The starting design is a 70-residue helical minibinder, modelled against a TIR domain-containing protein from the Parcubacteria group.

Target sequence: MNEPKTIFLSYRFTGEDINELTKTLGKILSALRSVGHTVYCSIEDEKWFRENGRTNKEILKHALEQLDKSDVILAFVKSDQKSEGMLLEIGYMMAKGRSFALALKQGTKTTFLAELAEPRIEFNSIDDLCDKLTKVNLL

Starting binder sequence: MTIEEKFVELLREYGFSESDIEKLRKLVAEYAKTPEEYKFLGFATALALGEEEGNFDEIYDEGLKIIESN

The predicted pose of the binder on its target:
Amino acid sequence: MNEPKTIFLSYRFTGEDINELTKTLGKILSALRSVGHTVYCSIEDEKWFRENGRTNKEILKHALEQLDKSDVILAFVKSDQKSEGMLLEIGYMMAKGRSFALALKQGTKTTFLAELAEPRIEFNSIDDLCDKLTKVNLL
Amino acid sequence: MTIEEKFVELLREYGFSESDIEKLRKLVAEYAKTPEEYKFLGFATALALGEEEGNFDEIYDEGLKIIESN
């Protein structure tokens, strides 16, 4: 189950510890890329966005363009805290007739995301998630 | 007027087909269970249609007004 895919990795940015988030996403990116996937994650664009003064509209438009190029959105959810950006990204892919994959921290309460995701990958630690991501079929 | 109806009217204003509008209705009707979900699924669907047809800027600006007003 290692057919290469183009993956959009979605995550919650607002209110996060940037250093920990970057480290966590770096591990996830490495795991996905290690099995041949191409992965877009806006954390790698954050410096460029800040240096070029991009508006929220421009950042979202760029994200939607990357989603158009992607086979699947993988939503990384580790808490009950909502992300408006993630919801828009997921909804955009659903409107295009595509399903989404969900990486969900065990114990996280969600209303509709868990019921809609295919696959849903529950994890206890980032290392656990990375191991599972090298083995799962994301489409 | 409901959030769904506001997004439907927005799409009609910009000339989207009834087939496109039906996509929005189906997605929202099938999956939205809360007002927050209605807002974000309606908006995301409208943005997807707007991006495809070159209306992203207009749909984004008007859709934000819909979201912010409830």
């Amino acid at each position: 189950m290692n057919e290469p895919k183009t993956i959009f990795l979605s995550y919650r940015f607002t209110g996060e510890d940037i250093n920990e988030l970057t480290k966590t996403l770096g591990k996830i990116l490495s795991a996905l890329r290690s099995v041949g996937h191409t992965v877009y994650c806006s954390i790698e664009d954050e410096k460029w966005f800040r240096e070029n003064g991009r508006t929220n509209k421009e950042i979202l438009k760029h994200a939607l363009e990357q989603l158009d190029k992607s086979d699947v959105i993988l939503a990384f959810v580790k808490s009950d805290q909502k992300s408006e950006g993630m919801l828009l990204e997921i909804g955009y892919m659903m409107a295009k007739g595509r399903s989404f994959a969900l990486a969900l921290k065990q114990g996280t309460k969600t209303t509709f995301l868990a019921e809609l995701a295919e696959p849903r990958i529950e994890f206890n630690s980032i290392d656990d998630l990375c191991d599972k991501l090298t083995k799962v079929n994301l489409l | 007027m409901t959030i769904e109806e506001k997004f439907v009217e927005l799409l009609r204003e910009y000339g989207f087909s009834e087939s496109d509008i039906e996509k929005l209705r189906k997605l929202v009707a099938e999956y939205a269970k809360t007002p927050e979900e209605y807002k974000f699924l309606g908006f995301a669907t409208a943005l997807a249609l707007g991006e495809e047809e070159g209306n992203f800027d207009e749909i984004y600006d008007e859709g934000l007004k819909i979201i912010e007003s409830n």

The binder's third helix lies across a largely nonpolar target surface that includes L87, L88, G91 and Y92. Its second helix meets target M94, A95 and L116, and its fourth meets K57, L60, K61 and L64. All structures and binding effects here are predicted by computation, and none is measured. Each design makes swaps in the best binder so far, called the template, and is compared with it.

## Design 1: positions 27 and 48

L27→G removes a side chain resting on target M94 and A95, while A48→Y enlarges one against target Y92. The design is inferior by the score. No reliable pose emerges, so lost packing and crowding are both only possible causes. The starting design remains the template.

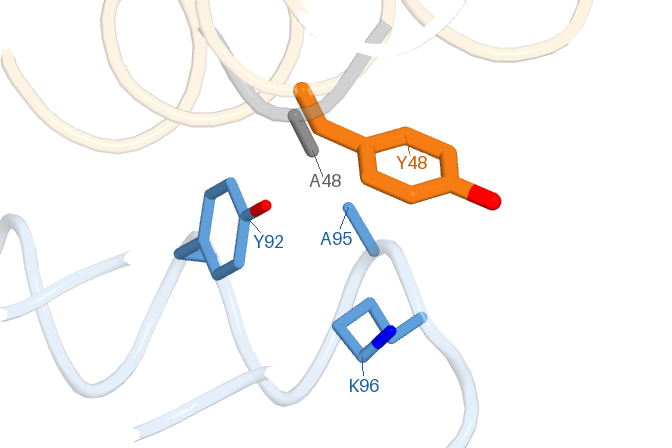
A48→Y beside target Y92, A95 and K96, with the old side chain gray, the new one orange and target residues blue. These views use one predicted model apiece and draw its polar contacts as dashes; only those that persist from model to model count as bonds in the text.

## Design 2: positions 47 and 61

L47→F alters a residue grazing target L60, L88 and Y92, and D61→T replaces a salt-bridge partner of target K57. By the score, this pair is far inferior, and it is dropped. The binder cannot be placed with confidence. Threonine cannot keep the charge pairing, though the ring may also fit poorly.

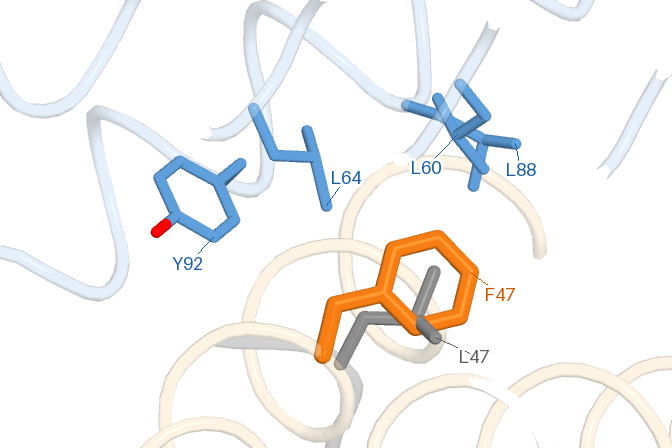
L47→F laid onto the template's pose, with target L60, L64, L88 and Y92.

## Design 3: positions 44 and 51

A44→G deletes a methyl group lying on target L88 and G91. E51→K reverses a negative charge near target D68. The result is far superior by the score and becomes the template.

Binder K51 forms a salt bridge with target D68 and packs against L64 and Y92, while binder G44 only brushes the surface. Binder L47 gains packing on target L64 and L88, and binder E37 on L87, although binder F40 leaves L88. Repulsion turned to attraction probably helps, and glycine may let the helix settle closer, but neither swap is tested alone.

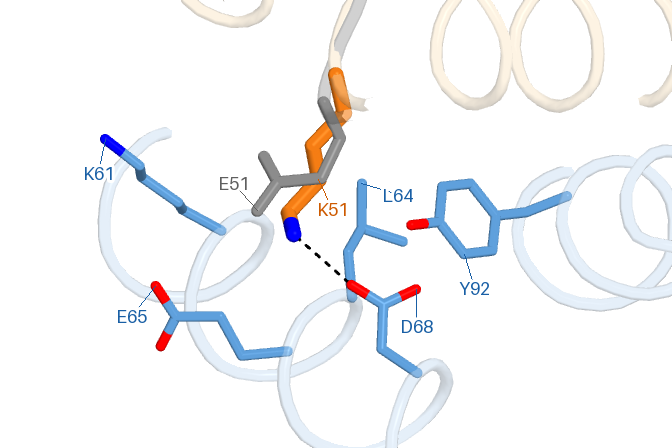
E51→K with target K61, L64, E65, D68 and Y92.

## Design 4: positions 36 and 43

E36→S removes an acid that touches target K82 and the like-charged E84. F43→R changes the ring on target L88. The score rates this design far inferior, and the template stays. Binder R43 still reaches L88, but S36 hardly meets E84, and binder L47 and K51 lose target L64. A charge against leucine may cost more than any relief from repulsion.

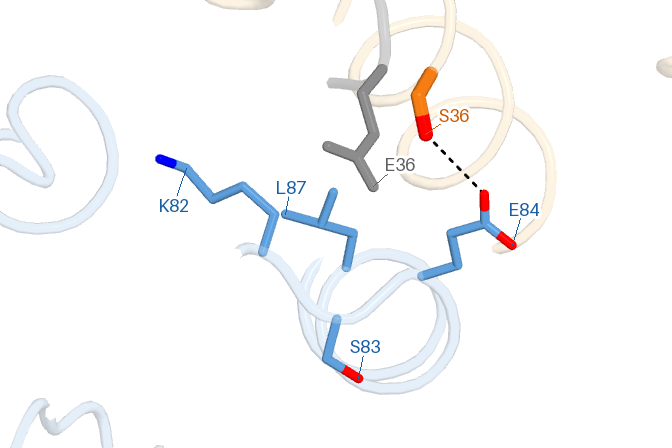
E36→S with target K82, S83, E84 and L87.

## Design 5: positions 31 and 44

Y31→F takes the hydroxyl from a ring on target M94 and L116. G44→Q adds a side chain where the binder skims target L88, G91 and Y92. This proves far inferior by the score, and neither is kept. With no dependable pose, crowding at position 44 is only a guess, and the hydroxyl may matter too.

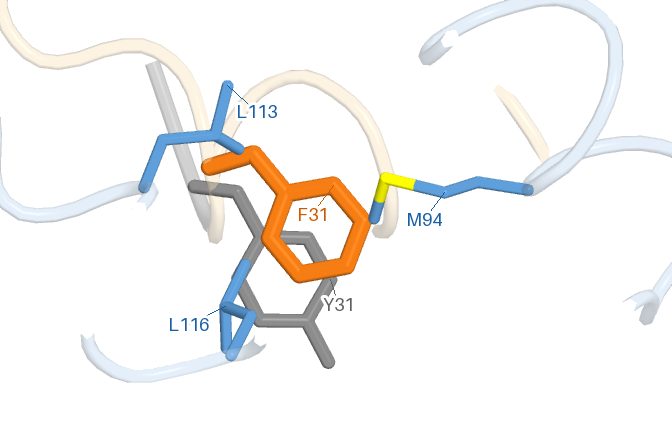
Y31→F laid onto the template's pose, with target M94, L113 and L116.

## Design 6: positions 41 and 51

L41→T shortens a residue lightly touching target L87, I90 and G91. K51→E restores the original acid in place of the lysine paired with target D68. The score finds the design inferior, so the template stands. Binder T41 packs on target L87, and binder E51 bridges to target K96 but again faces D68. That renewed repulsion is a plausible cause.

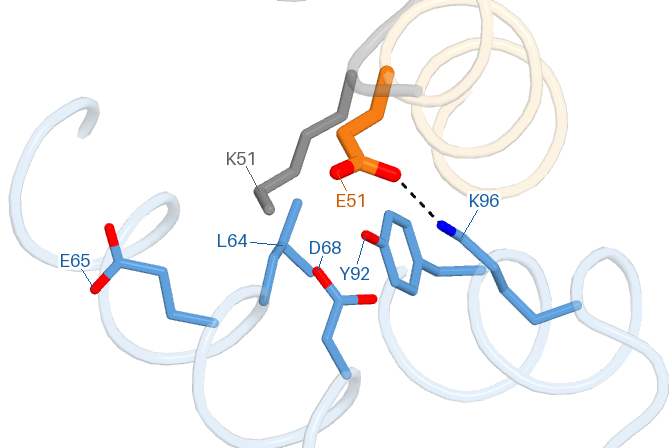
K51→E with target L64, E65, D68, Y92 and K96.

## Design 7: positions 27 and 31

L27→F and Y31→E change neighbors that share target M94, the first also touching A95 and the second L116. Far inferior by the score, the pair is discarded. Binder F27 now lies on target G91 and M94, and binder E31 on target F112 and L116. An acid likely suits this nonpolar patch poorly, though the bulkier F27 could contribute.

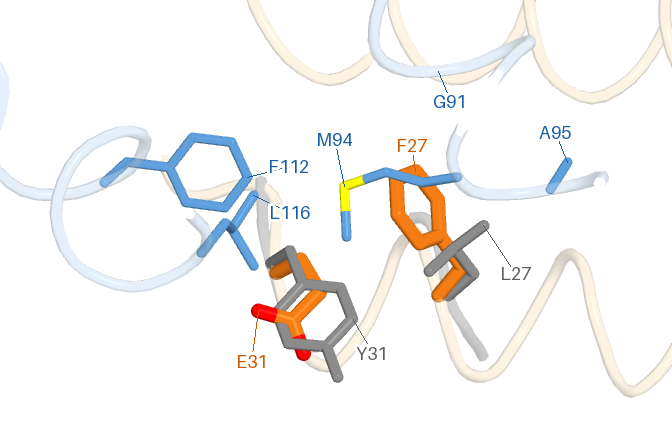
Y31→E and L27→F with target G91, M94, A95, F112 and L116.

## Design 8: positions 6 and 24

K6→Q affects a first-helix residue with no lasting target contact, and L24→F one that just grazes target A95. The design is superior by the score, and both swaps enter the template. Neither new residue touches the target steadily, so contacts do not explain the gain.

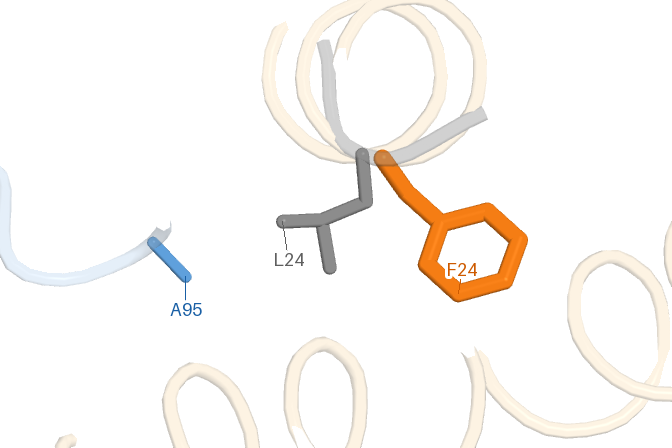
L24→F near target A95.

## Design 9: positions 15 and 29

G15→D falls in a loop and A29→S in the second helix, both without steady target contact. The score is essentially level, and the template is retained. The new side chains also stay clear of the target, which fits the lack of effect.

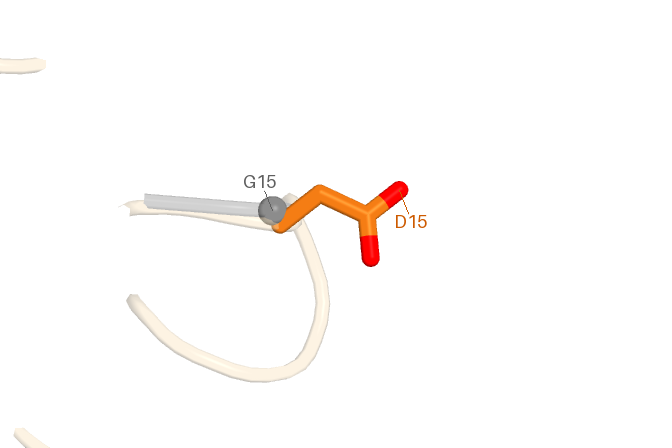
G15→D, with no target residue near enough to draw.

## Design 10: positions 45 and 57

T45→D puts a charge where threonine rests on target A95. D57→E lengthens an acid paired with target K57. By the score the design is far inferior, and it is set aside. Both contacts persist, but binder K23 loses its hydrogen bond to the target A95 backbone, and binder E36 leaves target K82. Since the salt bridge survives, the likelier cost is a carboxylate pressed against alanine.

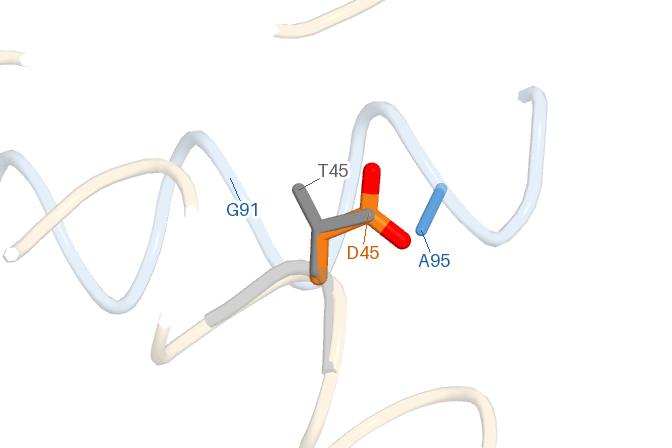
T45→D with target G91 and A95.

## Design 11: positions 44 and 61

G44→F introduces a ring where the binder passes close to target L88, G91 and Y92. D61→W replaces an acid bridging to target K57. The outcome is far inferior by the score, leaving the template as it is. No trustworthy pose appears. Crowding at 44 would agree with design 5, and a lost charge pair at 61 with design 2.

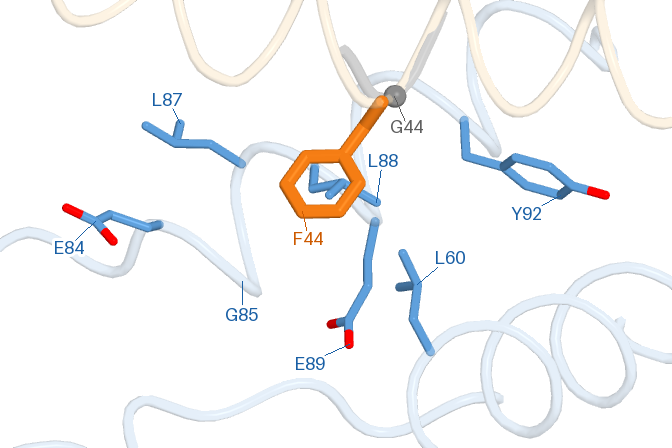
G44→F laid onto the template's pose, with target residues including L87, L88 and Y92.

## Design 12: positions 27 and 41

L27→V trims the side chain on target M94 and A95, and L41→I reshapes the one on target L87 and I90. The score rates this superior, making it the template.

Binder V27 keeps both contacts, while I41 meets target L87, G91 and L113. Binder E37 gains a hydrogen bond to target T111, and binder T45 one to the target G91 backbone. These compact, branched side chains may seat the helices more snugly, though their separate shares are unknown.

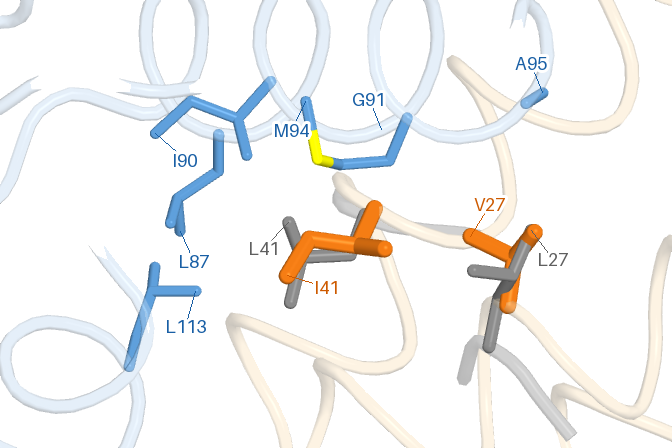
L41→I and L27→V with target L87, I90, G91, M94, A95 and L113.

## Design 13: positions 30 and 57

E30→A shortens a residue at the fringe of target F112 and L116. D57→S removes a salt bridge to target K57. The pair ties by the score and is not adopted. Binder A30 remains marginal, and S57 hydrogen-bonds to the lysine, which may compensate.

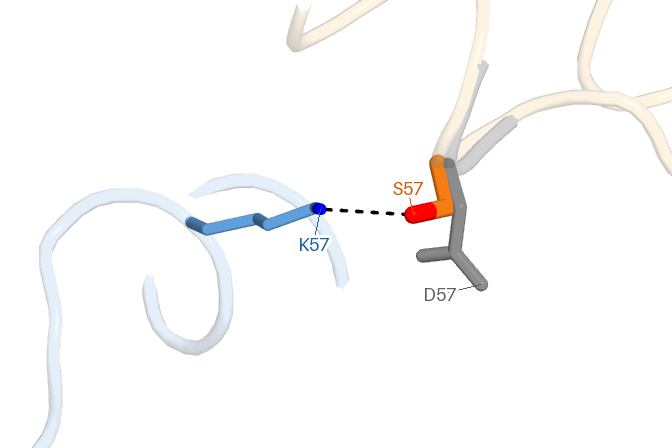
D57→S with target K57.

## Design 14: positions 40 and 48

F40→W enlarges the ring on target E84 and L87, and A48→L extends the residue on target Y92. The score barely moves, so the template stays. Binder W40 adds target L88, and binder L48 adds target A95 and K96, while binder D57 loses packing on target K57. The extra contacts bring no net predicted gain.

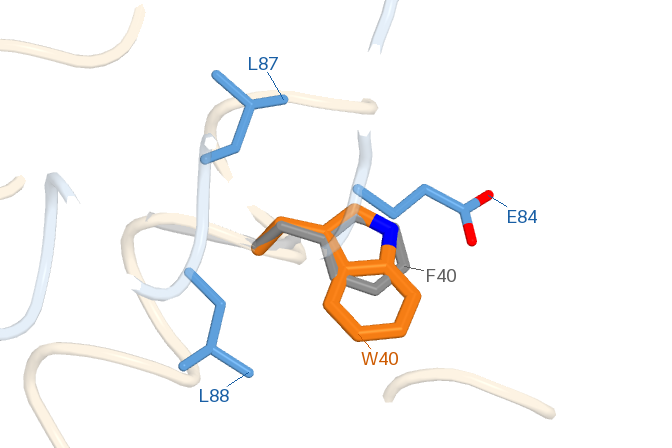
F40→W with target E84, L87 and L88.

## Design 15: positions 22 and 33

E22→A changes a residue without steady target contact, and K33→R a loop residue lying on target F112. This design is on a par by the score and is not carried forward. Binder A22 stays clear and R33 keeps F112, so either long, basic side chain seems to serve.

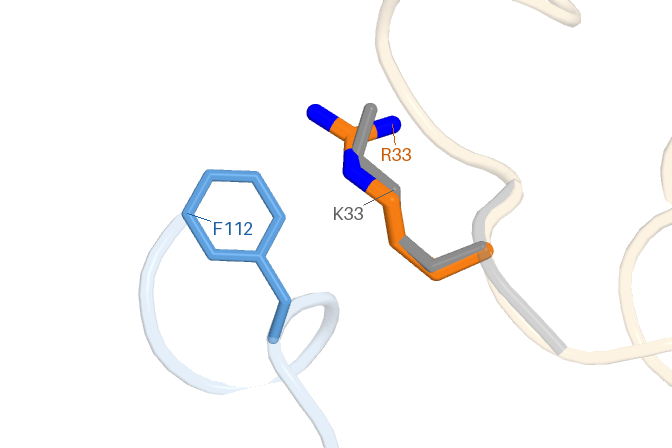
K33→R with target F112.

## Design 16: positions 40 and 56

F40→Y modifies the ring on target E84 and L87, and F56→W the ring on target K57, K61 and L64. The score shows no real difference, and the template holds. Both rings keep their partners, suggesting room for different aromatics.

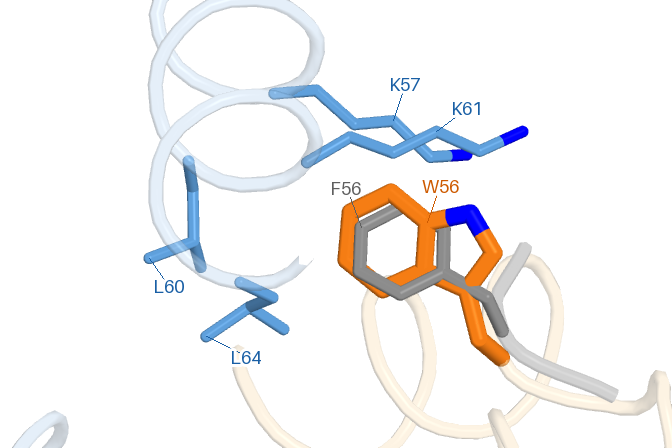
F56→W with target K57, L60, K61 and L64.

## Design 17: positions 31 and 41

Y31→F alters the ring on target M94, L113 and L116, while I41→Y enlarges the residue on target L87, G91 and L113. The design comes out far inferior by the score and is dropped. Binder F31 has no steady contact, Y41 shifts to target I90 and G91, and binder E37 trades its hydrogen bond with target T111 for packing on F112. The larger Y41 may push this region apart, although the lost hydroxyl could also count.

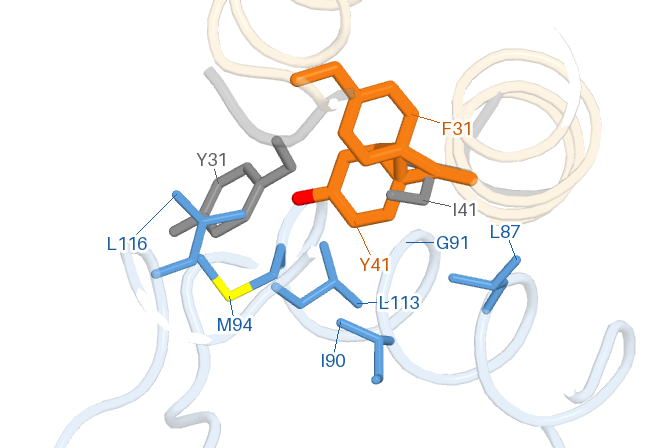
I41→Y and Y31→F with target L87, I90, G91, M94, L113 and L116.

## What the predictions favor

The best binder is design 12, carrying K6→Q, L24→F, L27→V, L41→I, A44→G and E51→K. It is far superior to the start by the score, with a confidently modelled interface.

Final binder sequence: MTIEEQFVELLREYGFSESDIEKFRKVVAEYAKTPEEYKFIGFGTALALGKEEGNFDEIYDEGLKIIESN

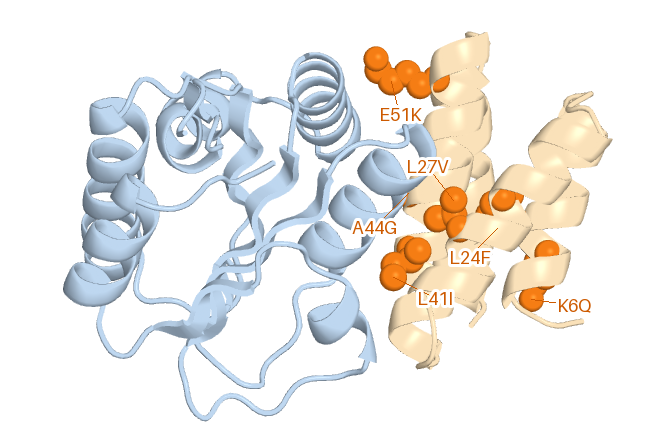
The final complex, with the target pale blue, the binder pale orange and side chains that differ from the start as orange spheres.

Because the swaps come in pairs, each preference is an inference. At the center, the predictions favor glycine at binder 44, compact I41 and uncharged T45 around target G91, with binder F43 and L47 covering target L88. Binder V27 and Y31 suit the nonpolar patch around target M94, and every design replacing Y31 fares much worse.

Toward the edges, the predictions favor binder K51 opposite target D68, and binder D61 opposite target K57. Binder 40 and 56 accept other aromatics, 48 accepts leucine and 57 serine, all without gain. Avoid bulk at binder 44, large rings at 27 or 41, an acid at 51, and charges against the nonpolar surface at 31, 43 and 45.